The target is the ATP-dependent Clp protease adapter protein ClpS from Helicobacter pylori.

Target sequence: MKMYNIPTPTMAQVIMVDDPITTTEFVISALRDFFDKSLEEAKALTSSIHRDGEGVCGVYPYDIARHRAAWVRDKAKALEFPLKLLVEEIK

Starting binder sequence: MDPYEEAYLEIRKKAFEPDLHYWLTKNGKKYGLDYEEETKNVSEREKKMVAVFFILFVANNKEQAKDAAEDYLEEEPNSEVAKKLLKIYRKNQ

All structures and binding outcomes here are computed predictions, and none has been measured.

Trial 1. How is the E6K+K14Y variant predicted to bind compared with the starting binder?

Result: More tightly. Both edits lie in the binder's first helix. K14 hydrogen-bonds to the backbone of target I6 and rests against target P9, whereas Y14 gives up that bond and lies across target T8, P9 and M11. E6 has no lasting contact, and K6 only grazes target M3. An aromatic ring plausibly suits the largely nonpolar patch around target P9, though neither edit is tested alone. Both are carried into the parent sequence, the best design so far.

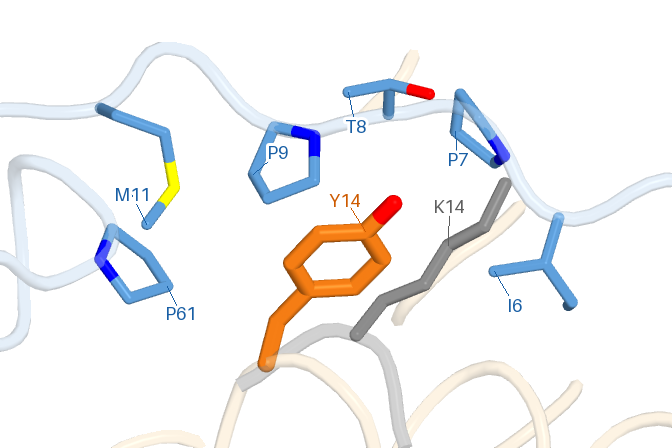
K14Y is shown with the old side chain in gray, the new one in orange, and target residues including T8, P9 and M11 in blue. Here and below, any dashes link polar atoms that lie close in one sampled model; the discussion ignores those that don't recur across predictions.

Trial 2. Is N60G expected to make the binder less effective at binding the target?

Result: No, about equally effective. Neither asparagine nor glycine at this binder loop position keeps contact with the target, which may be why the side chain is dispensable. The parent sequence stays as it is.

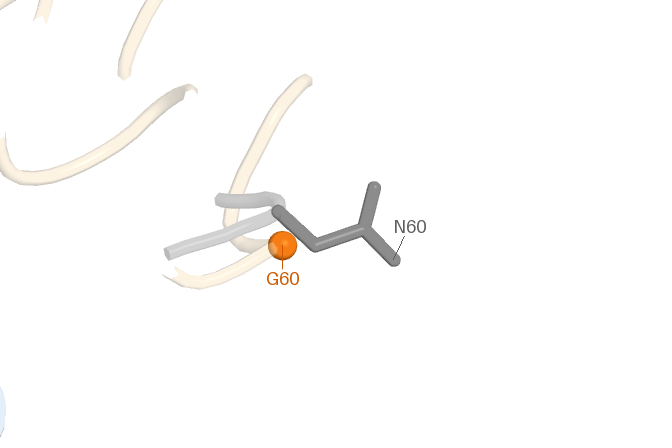
N60G is shown with no target residue near enough to draw.

Trial 3. Which word fits the predicted binding of P3I+Q64D: stronger or weaker?

Result: Neither; about equal. In the first helix, P3 touches target Y4, and the larger I3 also reaches target K2 and M3. In the fifth helix, Q64 hydrogen-bonds to the backbone of target N5, while the shorter D64 merely brushes target Y4. A gain and a loss may cancel, or both may matter little. Neither edit is kept.

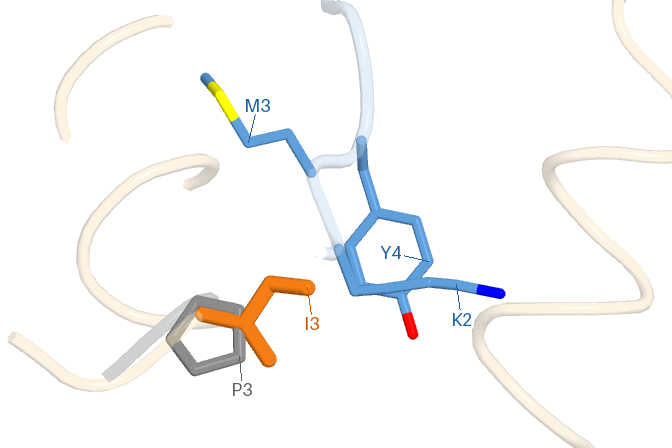
P3I is shown beside target K2, M3 and Y4.

Trial 4. How does modelled binding of N61L compare with that of the parent sequence?

Result: It is about the same. Binder loop residue N61 skims target N5, and leucine instead settles against target P7. This nonpolar contact brings no evident benefit, and the edit is dropped.

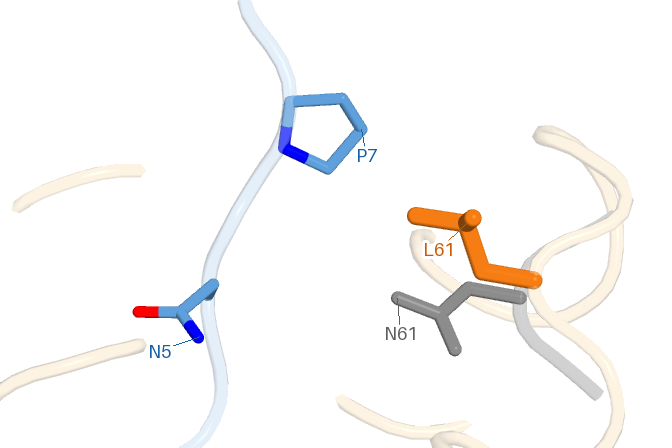
N61L is shown with target N5 and P7.

Trial 5. Does Y14L+D67S render the binder less effective in the prediction?

Result: Yes, less effective. Y14 spans target T8, P9 and M11, but L14 retains only P9. In the fifth helix, D67 and S67 both make just glancing contact with target Y4. Loss of the broad ring is therefore the likelier cause, although the edits are not separated. The parent sequence is retained.

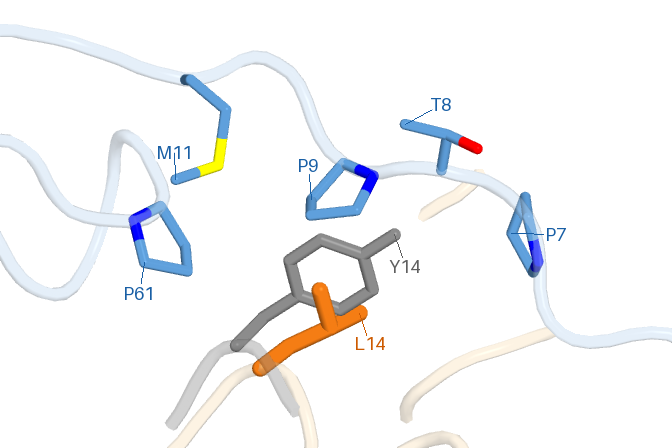
Y14L is shown among target residues including T8, P9 and M11.

Trial 6. Is binding predicted to be stronger or weaker with D67N+D71E?

Result: Neither; about equal. Both edits sit in the fifth helix. E71 preserves the hydrogen bond that D71 makes to target Y4, while shifting from target K2 to target M1, whose backbone it also hydrogen-bonds. N67, like D67, stays at the fringe of the interface. The rearrangement appears to offer no net advantage, and the pair is set aside.

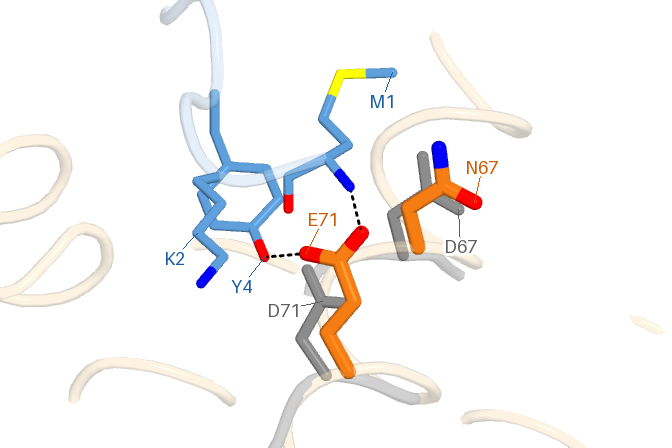
D67N+D71E is shown with target M1, K2 and Y4.

Trial 7. How is the D67Q variant expected to bind relative to the parent sequence?

Result: Much as the parent sequence does. Glutamine grazes target Y4 just as aspartate does, so the negative charge at binder position 67 seems unnecessary. This tolerance also supports Y14L as the main cause of the decline in trial 5. D67 stays.

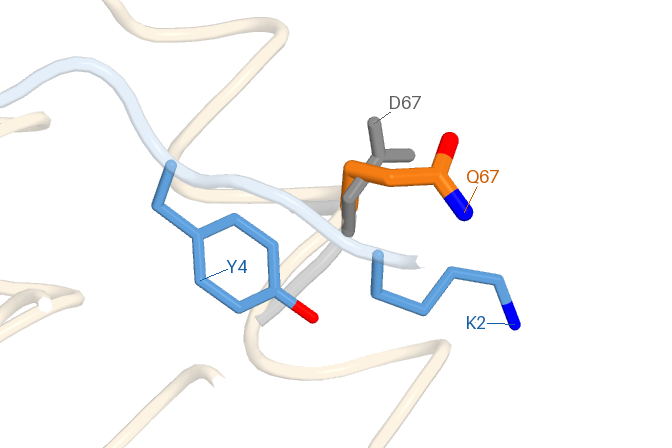
D67Q is shown near target K2 and Y4.

Trial 8. Is A7I+Y22L predicted to make the binder less effective?

Result: Yes, far less effective. In the parent sequence, A7 in the first helix sits against target I6, and Y22 in the second helix leans on target H67. The variant cannot be placed reliably on the target, so its contacts are unknown. A bulky isoleucine may not fit where alanine does, but losing the tyrosine ring could also contribute. Both edits are discarded.

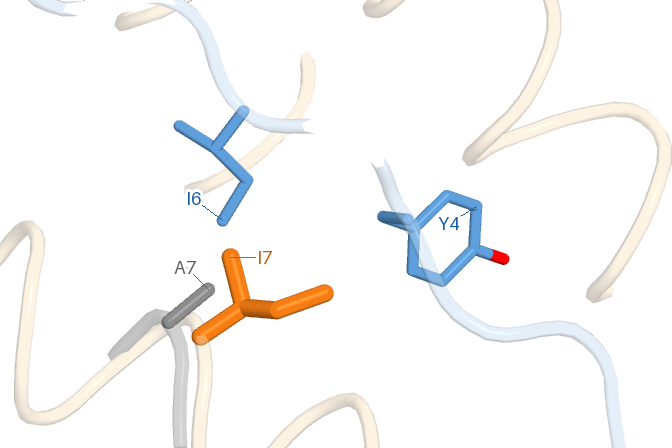
A7I is shown with target Y4 and I6, the old binder overlaid on the new pose.

Trial 9. Stronger or weaker: which describes the computed binding of F16S+D71E?

Result: Stronger. Binder loop residue F16 only brushes target D36 and R68, and S16 only brushes R68. E71, like D71, lies against target K2 and hydrogen-bonds to target Y4. These similar contacts do not explain the gain. D71E gives no improvement alongside D67N in trial 6, which hints at a role for F16S without isolating it. Both edits join the parent sequence.

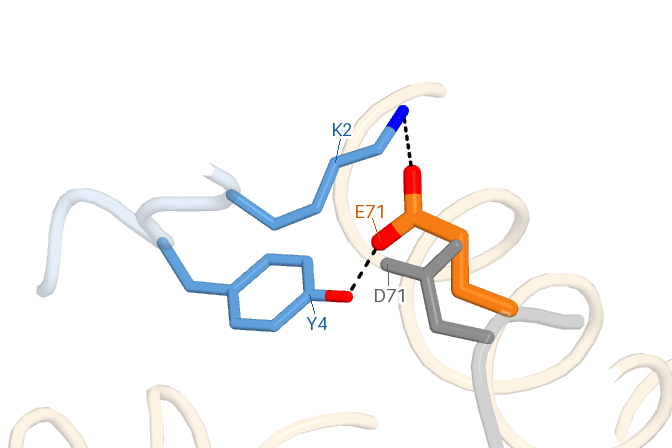
D71E is shown beside target K2 and Y4.

Trial 10. How does E10L+N61F bind in the model, compared with the parent sequence?

Result: More weakly. In the first helix, L10 contacts target I6 as E10 does. In the loop, F61 presses on target P7, which N61 only skims. Elsewhere, binder Y14 trades target T8 for M11 and P61, and binder W23 loses its hydrogen bond and packing with target D63. These shifts may outweigh the added nonpolar contact, but neither edit can be singled out, and neither is kept.

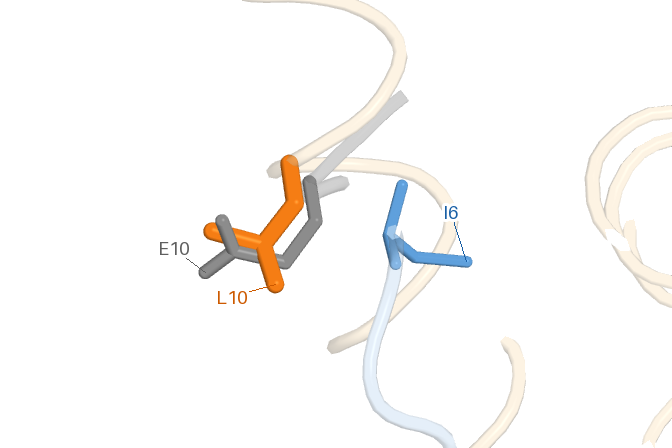
E10L is shown next to target I6.

Trial 11. Does D19E+A59L leave the binder less effective, according to the prediction?

Result: Yes, much less effective. In the second helix, E19 keeps the contact with target I64 and the salt bridge to target R68 that D19 makes. In the fourth helix, A59 hardly reaches target P7, whereas L59 meets both P7 and P9, and binder Y14 loses target T8. Leucine may crowd this target loop, though the longer acid could also carry a cost. The parent sequence is unchanged.

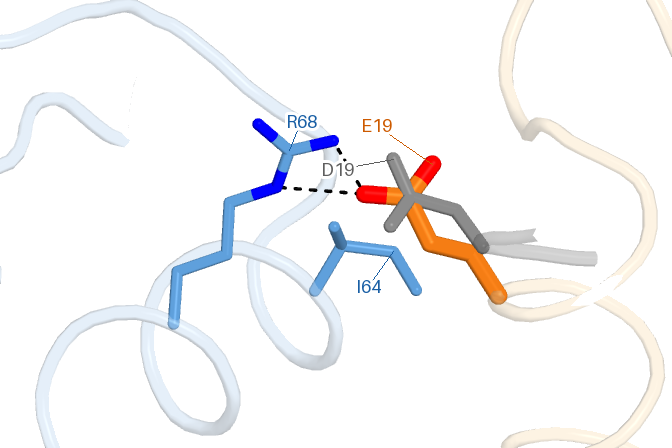
D19E is shown with target I64 and R68.

Trial 12. Is the expected binding of P3V+E71M stronger or weaker?

Result: Neither; about equal. V3 adds target K2 to the contact that P3 has with target Y4. M71 lies against the same target residues but cannot reproduce the hydrogen bond from E71 to target Y4. Nonpolar packing may compensate, or that bond may contribute little. The edits are not carried forward.

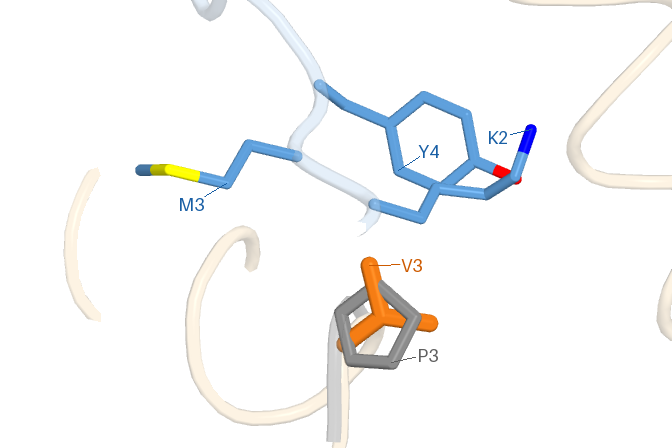
P3V is shown near target K2, M3 and Y4.

Trial 13. How is the Y22Q variant predicted to bind compared with the parent sequence?

Result: About as tightly. Glutamine rests on target H67 as tyrosine does, so binder position 22 does not seem to need a ring. This points toward A7I in trial 8, although leucine at position 22 is not tested alone. Y22 remains.

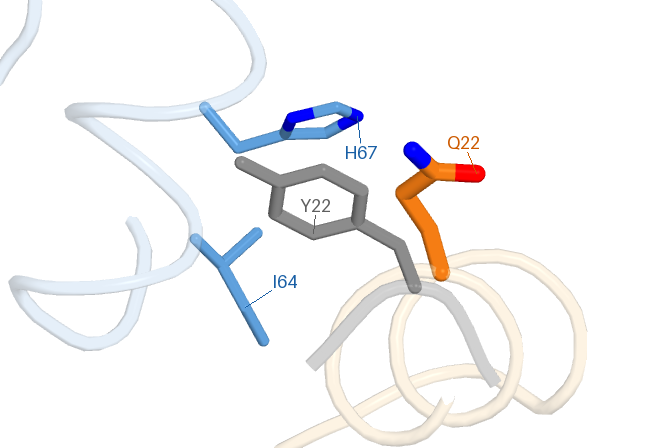
Y22Q is shown beside target I64 and H67.

Trial 14. Is A7V+A68T expected to render the binder less effective?

Result: Yes, far less effective. In the parent sequence, A7 contacts target I6, and A68 in the fifth helix contacts target Y4. No dependable bound arrangement emerges for the variant. Both replacements are beta-branched, bulkier than alanine and less favorable in a helix, so either could disturb a close fit. The outcome echoes trial 8 without isolating position 7, and both alanines stay.

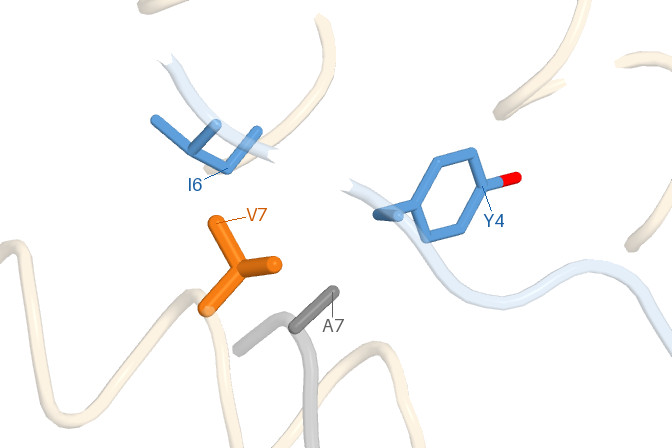
A7V is shown with target Y4 and I6.

Trial 15. Which word suits the modelled binding of A15Y: stronger or weaker?

Result: Stronger, by a large margin. Binder loop residue A15 has no consistent contact, while Y15 reaches target P61 on a strand and I64 on a helix. Neighboring Y14 gains a hydrogen bond to target T8 and contact with target M11, although binder W23 loses its hold on target D63. This single edit accounts for the gain, probably because the ring covers nonpolar surface that alanine leaves open. It is kept.

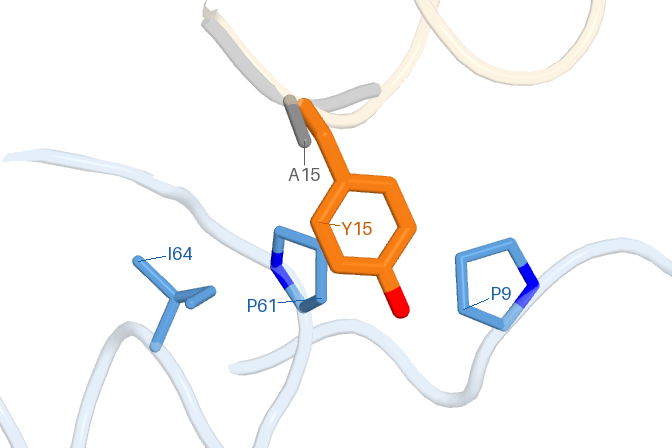
A15Y is shown with target P9, P61 and I64.

The best design overall carries E6K+K14Y+A15Y+F16S+D71E and is predicted to bind far more tightly than the starting binder, with a confidently modelled interface.

Final binder sequence: MDPYEKAYLEIRKYYSEPDLHYWLTKNGKKYGLDYEEETKNVSEREKKMVAVFFILFVANNKEQAKDAAEEYLEEEPNSEVAKKLLKIYRKNQ

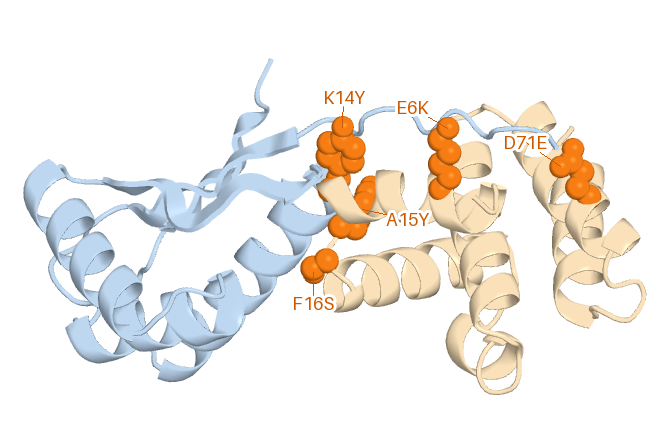
The final complex is shown with the target in pale blue, the binder in pale orange, and side chains that differ from the start as orange spheres.

The predictions favor a binder that holds both the target's N-terminal loop and its patch around P61 and I64. Tyrosine at binder position 15, covering that patch, has the clearest support. Tyrosine also appears preferable to lysine or leucine at position 14, against target T8, P9 and M11, though that evidence comes from paired edits. Binder A7, E10, I11, I55 and L56 surround target I6, while binder P3, Y4, V52, L56 and A68 meet target Y4, to which binder E71 hydrogen-bonds. Binder D19, Y22 and W23 gather on target I64, with the acidic D19 also pairing with target R68.

The predictions also favor keeping alanine at binder positions 7, 59 and 68, since every variant that enlarges one fares far worse, albeit always with a second edit. The hydrophobic pair E10L+N61F is likewise best avoided. Binder positions 3, 22, 60, 61, 64, 67 and 71 each tolerate some substitution, and a small polar residue serves at 16. Extra contact alone does not ensure tighter predicted binding: bulk seems to help where it covers open nonpolar surface, and to hurt where a small side chain already fits.